# Reviewing a minibinder against a Nocardia DNA methyltransferase

The target is a methylated-DNA--[protein]-cysteine S-methyltransferase from Nocardia, of a family that repairs alkylated DNA.

Target sequence: MSSVAVAEFDTAIGLCAVAWTDAGVVQFRLPAVGRQPGGESGGDESGRDGTGGRDLPALRRGSGSVPAERIRYVEPSGVMADAVTAIRAHLTGTLDDLRWIPVDYRAQPEFHRAVYDITRAIDPGHTLTYGEVAARAGAPGAAQAVGQALGRNPIPLIVPCHRVLAADHGLHGFSAPGGIATKARLLEIERTSGFGEPTLF

Starting 77-residue minibinder: MEEARRLLRKLFELARERGAIKYSDEEIDEFVEDIVEEAEDDEEAEEFAKIVLRYLARANGIEIPDEKLEEAIEEVR

The predicted pose of the binder on its target:
């Protein structure tokens, strides 16, 4: 098992982290995702896995945590430096679809990978419903399963689960990793359309 | 966080009363709980509520300026 590289970097929405291997990005952390206060947020073995003397979310690959001795905190270079730059720019409103960033979610279940592939094709400013994603994944009627897969998305933002919404464009049901306010904030940054011309309040 | 829940519920109820959003009591309770779960303290919960409420109002065709959000929070405090 190769080591996992990690970098933390400031963005307009707070401190983010990216984890990658030679195969691509394996995990991304939005600012609120790293905070798992007492609950079962994150949902698996990741909550208390020790991270070598700092308060970082546990890294996951497949169903297990990555041991701390295989984690390297490094300065991004090459394509990963470009990715960090593009993510910072995206979060200030200079939008990028981020599909050029290599990702590796091959350890995820087959259905989850299908959902992530479909989700990744949604451009900034656009959305799909959970039902539409389910239909495209070959599982019409499986909107709840899509929500579960997106709730376990290891690479939020780059795999843009925040762009999958309930049919009324509300924030009901599954929130993206990072929570409901983070989802709303990302959609606002991306100038999500389709609501018509608003009336001032 | 009990104070934040009460304040946020009043804020969302006020926005509904004024036509900015159209959600049931149960849906408002869900939004409030989700915000409180995400926030670290009462101040952050208030900030998240403004972000969420602005979005939900836009989904209902209403733009709420930041100044009006601040006024509404103070009104229900």
């Amino acid at each position: 098992m190769s080591s996992v590289a990690v970098a933390e970097f400031d963005t307009a929405i707070g401190l983010c982290a990216v984890a990658w291997t030679d195969a691509g990005v394996v995990q991304f952390r939005l600012p609120a995702v790293g905070r798992q206060p007492g609950g079962e947020s994150g949902g698996d073995e990741s909550g208390r896995d020790g991270t070598g003397g700092r308060d970082l979310p546990a890294l996951r690959r497949g169903s297990g945590s990555v041991p701390a001795e295989r984690i390297r905190y490094v300065e991004p270079s090459g394509v990963m430096a470009d990715a960090v730059t593009a993510i910072r720019a995206h979060l200030t409103g200079t939008l990028d679809d981020l599909r050029w960033i290599p990702v590796d979610y091959r350890a995820q279940p087959e259905f989850h990978r299908a959902v992530y592939d479909i989700t990744r094709a949604i451009d900034p400013g656009h959305t799909l419903t959970y039902g539409e994603v389910a239909a495209r994944a070959g599982a019409p009627g499986a909107a709840q399963a899509v929500g579960q897969a997106l709730g376990r998305n290891p690479i939020p933002l780059i795999v843009p689960c925040h762009r999958v919404l309930a049919a009324d464009h509300g924030l009901h049901g599954f929130s993206a990793p990072g929570g409901i306010a983070t989802k709303a904030r990302l959609l606002e940054i991306e100038r999500t359309s389709g609501f018509g011309e608003p009336t001032l309040f | 966080m009990e104070e934040a829940r009460r304040l946020l519920r009043k804020l969302f109820e006020l926005a509904r009363e004024r036509g900015a959003i159209k959600y049931s009591d149960e849906e408002i309770d869900e939004f409030v709980e989700d915000i409180v779960e995400e926030a670290e303290d009462d101040e952050e919960a208030e900030e998240f509520a403004k972000i969420v409420l602005r979005y939900l109002a836009r989904a209902n065709g209403i733009e709420i300026p930041d100044e009006k959000l601040e006024e509404a929070i103070e009104e229900v405090r």

The site centers on the target helix running through I180 to E188. Around it lie the target's H169–H172 loop, its loop near R35, and its C-terminal tail, ending at F201. All structures and binding changes here are computed predictions, with nothing measured at the bench. Mutations are in the binder, and each mutant is built from and compared with the current lead, initially the starting design.

## The edges of the interface

The first mutant is E30Q/E40I. E30, in helix 2, grazes target H172, while E40, in the following loop, forms a salt bridge with target R35. The pair is predicted to strengthen binding and becomes the current lead. Q30 has no steady partner, and I40 only brushes target R35, Q36 and P37. The salt bridge appears dispensable, but these contacts do not explain the gain.

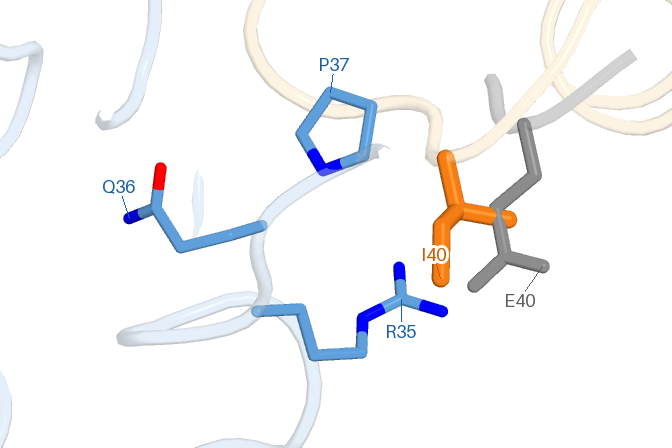
E40I beside target R35, Q36 and P37, with the old side chain gray, the new one orange and target residues blue. Throughout, dashed lines are the polar contacts of just the one model drawn; only those that persist from model to model count as bonds in the text.

L56M/P65R changes a helix 3 leucine resting against target L171 and a loop proline against target L200. Binding is predicted to weaken. R65 still meets L200, but M56 has no stable contact, and binder F31 also loses target L171. Looser packing around L171 is a plausible cause.

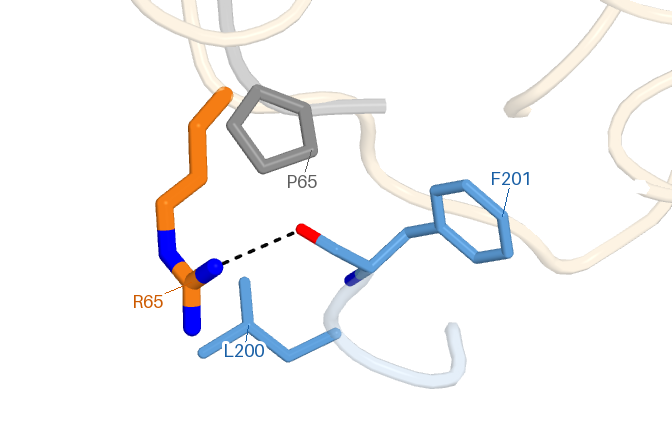
P65R near target L200 and F201.

## Helices 2 and 3 against the target helix

In I35L/F48V, the original I35 in helix 2 lightly touches target I180, and F48 in helix 3 covers target A181. This mutant is predicted to weaken binding sharply, and the model cannot place it reliably. Valine may be too short to cover a residue as small as alanine, though I35L could contribute.

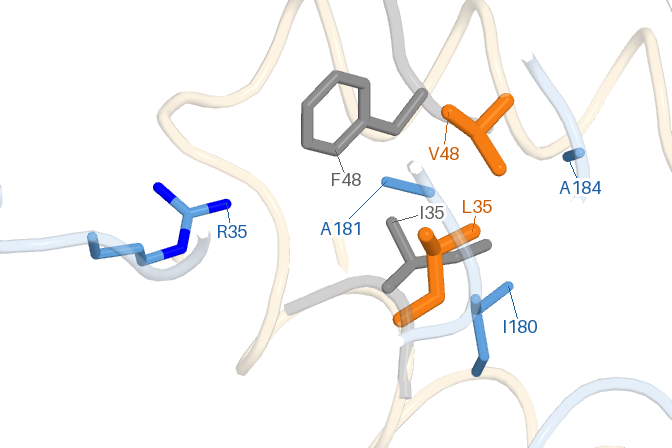
F48V and I35L with target R35, I180, A181 and A184.

V52R/Y55I alters the middle of helix 3. V52 sits against target I180 and A181; Y55 lies among target L171, A184, L187 and F195 and hydrogen-bonds to the backbone of target H169. A large weakening of binding is predicted, with no trustworthy pose. Arginine probably crowds a nonpolar spot, and isoleucine has neither tyrosine's reach nor its hydroxyl.

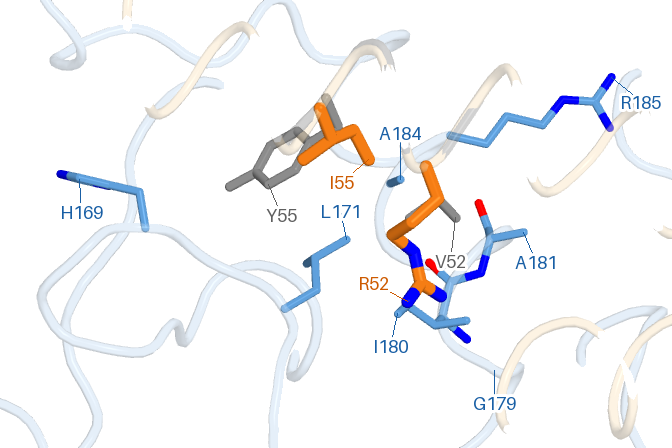
Y55I and V52R overlaid on the earlier pose, near target H169, L171, I180 and A184.

Next comes D34W/R58H. D34 in helix 2 contacts target I180, and R58 in helix 3 lies against target F195 in the current lead. The combination is predicted to weaken binding greatly and leaves the binder's placement uncertain. Tryptophan's bulk or histidine's shorter reach could be responsible.

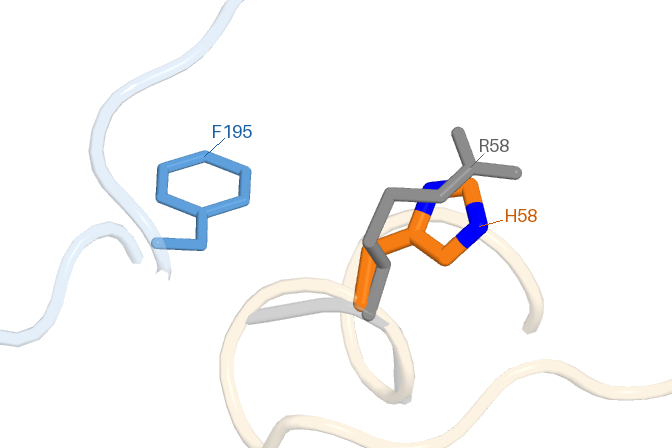
R58H overlaid on the earlier pose, beside target F195.

F31E/D34E replaces the helix 2 ring that spans target L171, H172 and I180, along with the aspartate beside I180. Predicted binding weakens severely, and no dependable complex emerges. Putting a charge where a ring covered nonpolar side chains is the likelier problem.

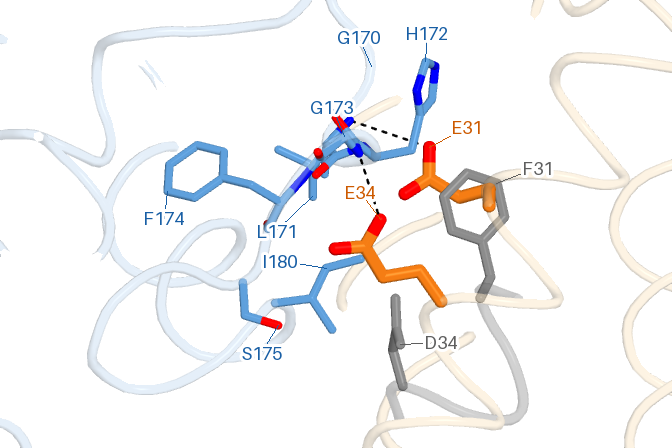
F31E and D34E near target L171, H172 and I180.

## The flanks and the rim of the central patch

R18M/I40W changes opposite flanks: R18 in helix 1 leans on target F201, and I40 skims target R35–P37. It is predicted to weaken binding markedly, without a reliable pose. Tryptophan may be too large for this loop position, or methionine a poorer partner for F201; the pair cannot distinguish them.

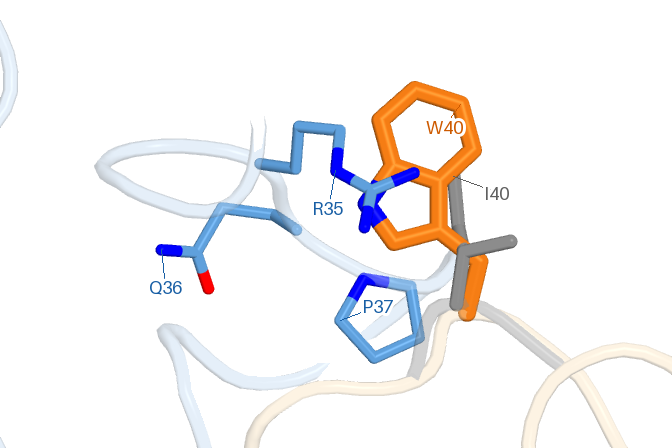
I40W overlaid on the earlier pose, beside target R35, Q36 and P37.

D34A/I51E takes away the aspartate next to target I180 and a helix 3 isoleucine touching target A184 and R185. The mutant is predicted to weaken binding. A34 keeps its contact, E51 forms a salt bridge with R185, and binder I40 settles against target P37. The new charge pair may not repay the lost nonpolar cover over A184.

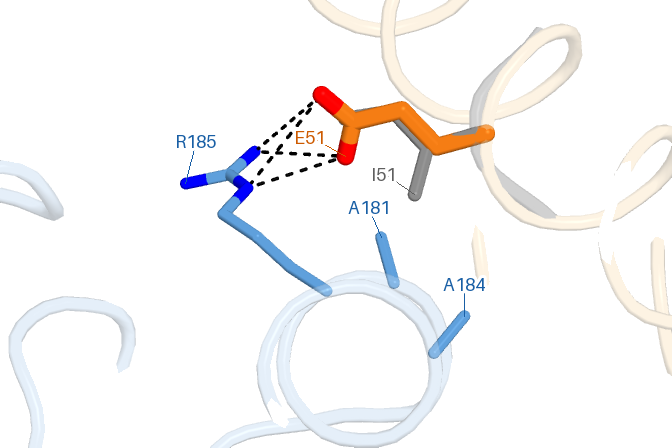
I51E with target A181, A184 and R185.

F31N/D34W returns to the ring over target L171, H172 and I180 and its neighbor beside I180. Binding is predicted to weaken drastically, with no settled placement. Asparagine, like glutamate, would leave this patch poorly covered, but D34W also appears in another sharply weakened mutant and remains a suspect.

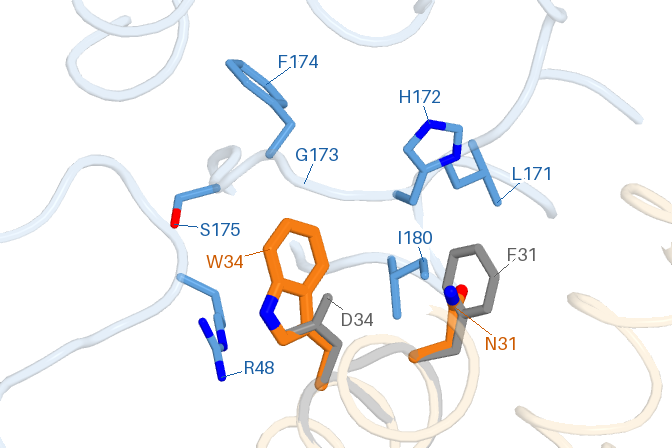
D34W and F31N overlaid on the earlier pose, near target L171, H172 and I180.

In E27S/D34E, helix 2 gives up a glutamate that by now only grazes target H172, and the aspartate against target I180. This is predicted to weaken binding. S27 and E34 keep much the same contacts, which offer no explanation. Still, D34E is compatible with a docked complex here, pointing toward F31E in the earlier, larger loss.

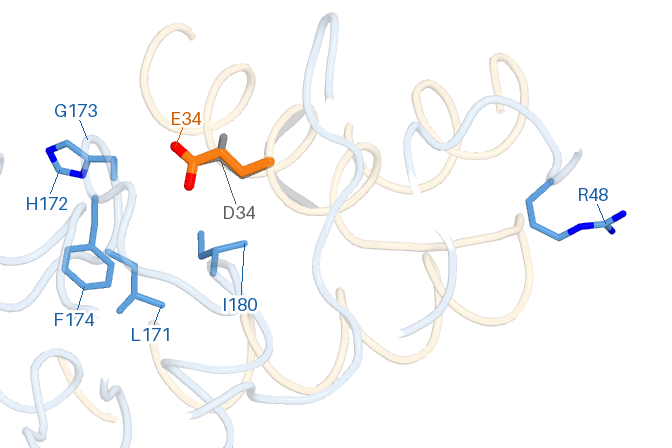
D34E near target R48, H172 and I180.

## The start of the target helix and the tail

E38Q/V52W involves the valine against target I180 and A181, and a well-connected glutamate in helix 2. E38 hydrogen-bonds to the backbone of target I180, A181 and T182 and to the T182 side chain, with further contacts at target A32, R35 and G179. The prediction is much weaker binding, and the pose is unreliable. A carboxylate suits the exposed backbone NH groups at the start of a helix, so neutral glutamine probably caps it less well. Tryptophan, like arginine, may also overfill position 52.

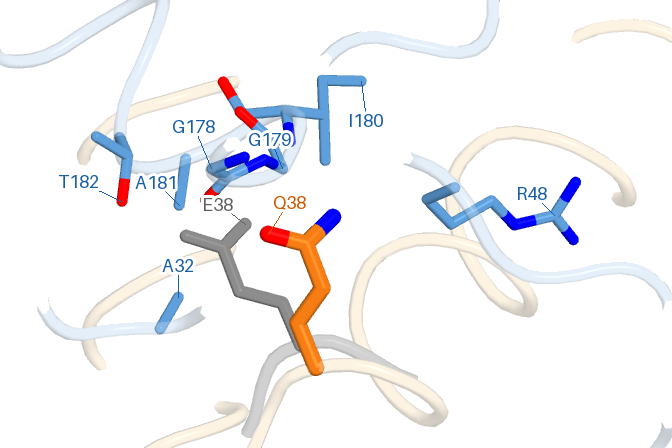
E38Q overlaid on the earlier pose, near target G179, I180, A181 and T182.

E37Q/A59Y pairs a helix 2 residue that has no steady target contact with a helix 3 alanine against target H169. It is predicted to weaken binding substantially. Q37 remains unengaged, Y59 reaches target D168, H169 and F195, and binder K68 gains target F201. However, Y55 loses its hydrogen bond to target H169, F31 loses target L171, and P65 loses target L200. The larger ring seems to gain contacts by displacing more useful ones.

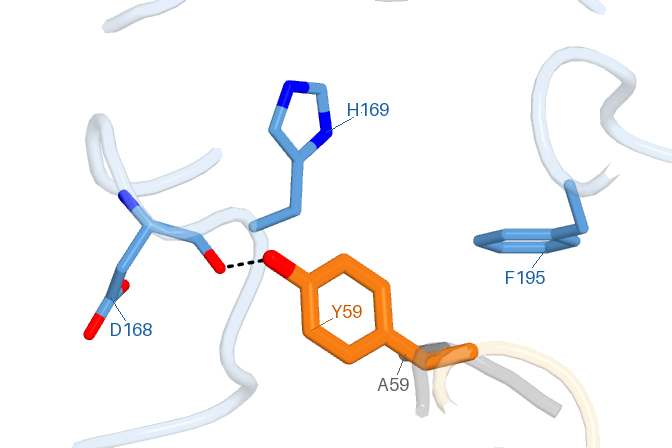
A59Y with target D168, H169 and F195.

A39E/E63Q changes two loop residues. A39 has no regular target partner, while E63 touches target P198 and L200 and pairs its backbone with target T199 and F201. Binding is predicted to weaken heavily, and the model finds no convincing arrangement. Glutamine could make the same backbone bonds, so the contacts leave this result unexplained.

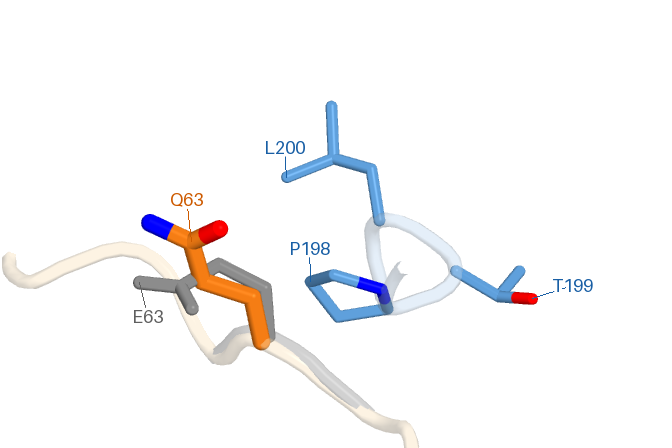
E63Q overlaid on the earlier pose, beside target P198, T199 and L200.

A20Y/F48V replaces a loop alanine against target F201 and, again, the ring over target A181. A steep weakening of binding is predicted, with placement in doubt. Both mutants containing F48V behave this way, which suggests the ring matters, although tyrosine could also crowd F201.

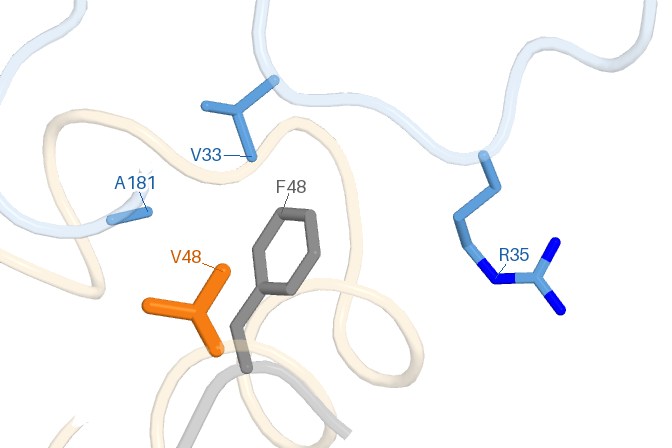
F48V near target V33, R35 and A181.

## The end of helix 3 and the face of helix 2

E37F/R58K changes the unengaged glutamate and the arginine against target F195. The pair is predicted to weaken binding. F37 only brushes target G34 and Q36, and K58 retains just a faint contact with F195. Lysine keeps the charge, so arginine's flat guanidinium group may be what suits that ring; the largely exposed phenylalanine may also cost something.

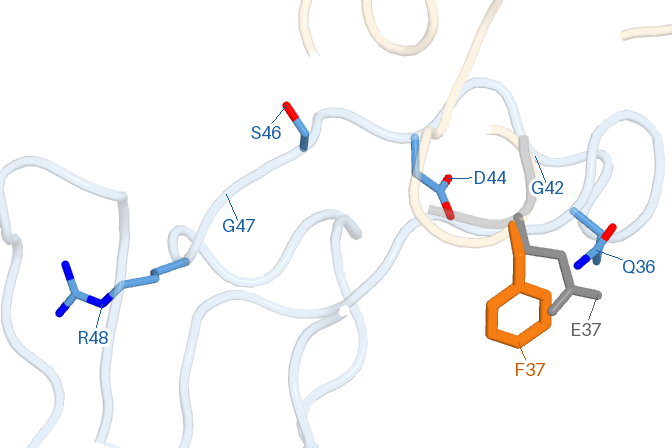
E37F near target Q36, D44 and R48.

R54G/A59P acts on helix 3, where R54 forms a salt bridge with target E188 in the current lead and A59 meets target H169. Binding is predicted to weaken greatly, with no credible pose. Besides removing the salt bridge, these mutations introduce the residues least suited to a helix, and may distort it.

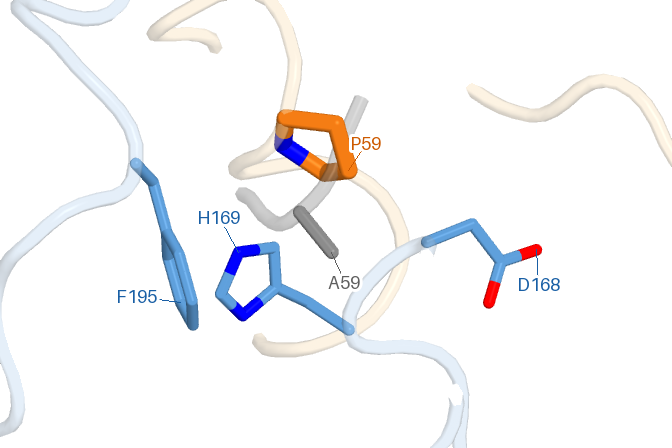
A59P overlaid on the earlier pose, near target D168, H169 and F195.

F31Y/G61A changes the ring across target L171, H172 and I180, and a loop glycine whose backbone bonds to target T199. This mutant is predicted to strengthen binding and becomes the current lead. Y31 keeps the ring's contacts and adds a hydrogen bond to the L171 backbone, A61 preserves the bond to T199, and binder I35 now sits firmly against I180. The added hydroxyl is an appealing explanation, though alanine may also help by stiffening the loop.

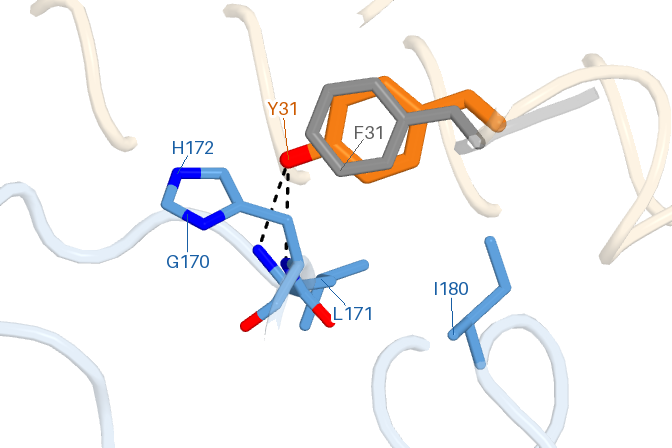
F31Y with target G170, L171, H172 and I180.

R18F/E38L replaces the arginine against target F201 and the glutamate capping target I180–T182. It is predicted to weaken binding severely, and no reliable complex forms in the model. Leucine's side chain cannot accept hydrogen bonds, which fits the capping explanation offered for E38Q. Both replacements of R18 also accompany large losses, so its role stays open.

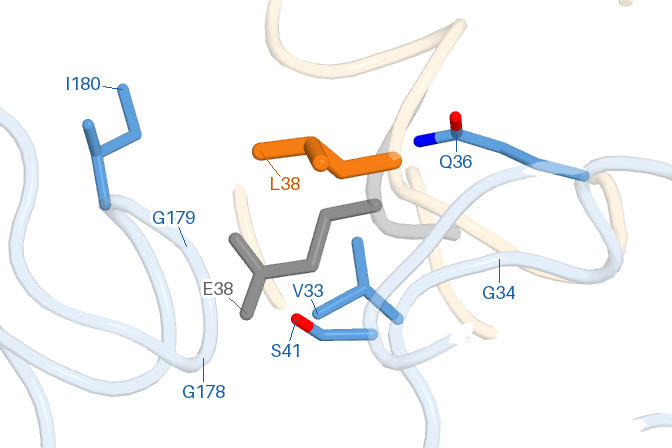
E38L overlaid on the earlier pose, near target G178, G179 and I180.

## What this target wants

The best design carries E30Q/E40I/F31Y/G61A. It has a confidently modelled interface and is predicted to bind much more strongly than the starting design.

Final sequence: MEEARRLLRKLFELARERGAIKYSDEEIDQYVEDIVEEAIDDEEAEEFAKIVLRYLARANAIEIPDEKLEEAIEEVR

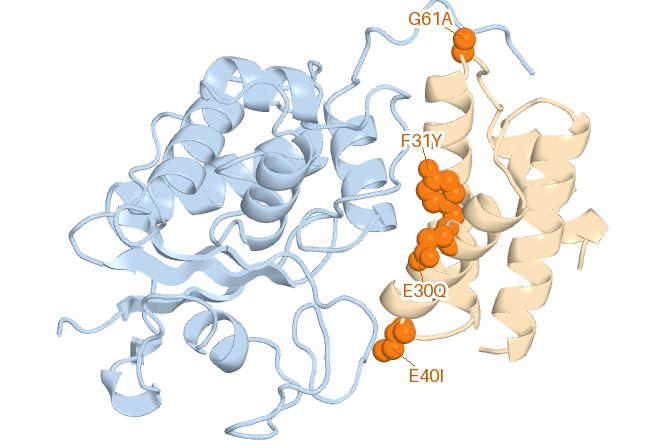
The final complex, with the target pale blue, the binder pale orange and side chains that differ from the start as orange spheres.

Every mutation was tested in a pair, so individual preferences are inferences. The predictions favor a nonpolar center over target L171, I180, A181 and A184, supplied by binder I35, F48, I51, V52 and L56, with position 52 kept compact. They favor tyrosines at binder positions 31 and 55, which combine ring packing with hydrogen bonds to the target's H169–L171 backbone. They also favor glutamate at binder position 38 to cap the target helix.

Around that center, the favored binder keeps D34 beside target I180, R54 paired with target E188, arginine at 58, and a small A59 by target H169. Its A61 and E63 bond to the backbone of the target's tail, while R18, A20, I62, I64 and P65 surround target F201.

The predictions argue against replacing the ring at binder position 31 with a small polar or charged group, shrinking F48, adding bulk at 34, 52 or 59, and putting glycine or proline in helix 3. Salt bridges alone are a poor guide: one mutant gives up its bridge to target R35 and improves, while another gains one to target R185 and falls behind.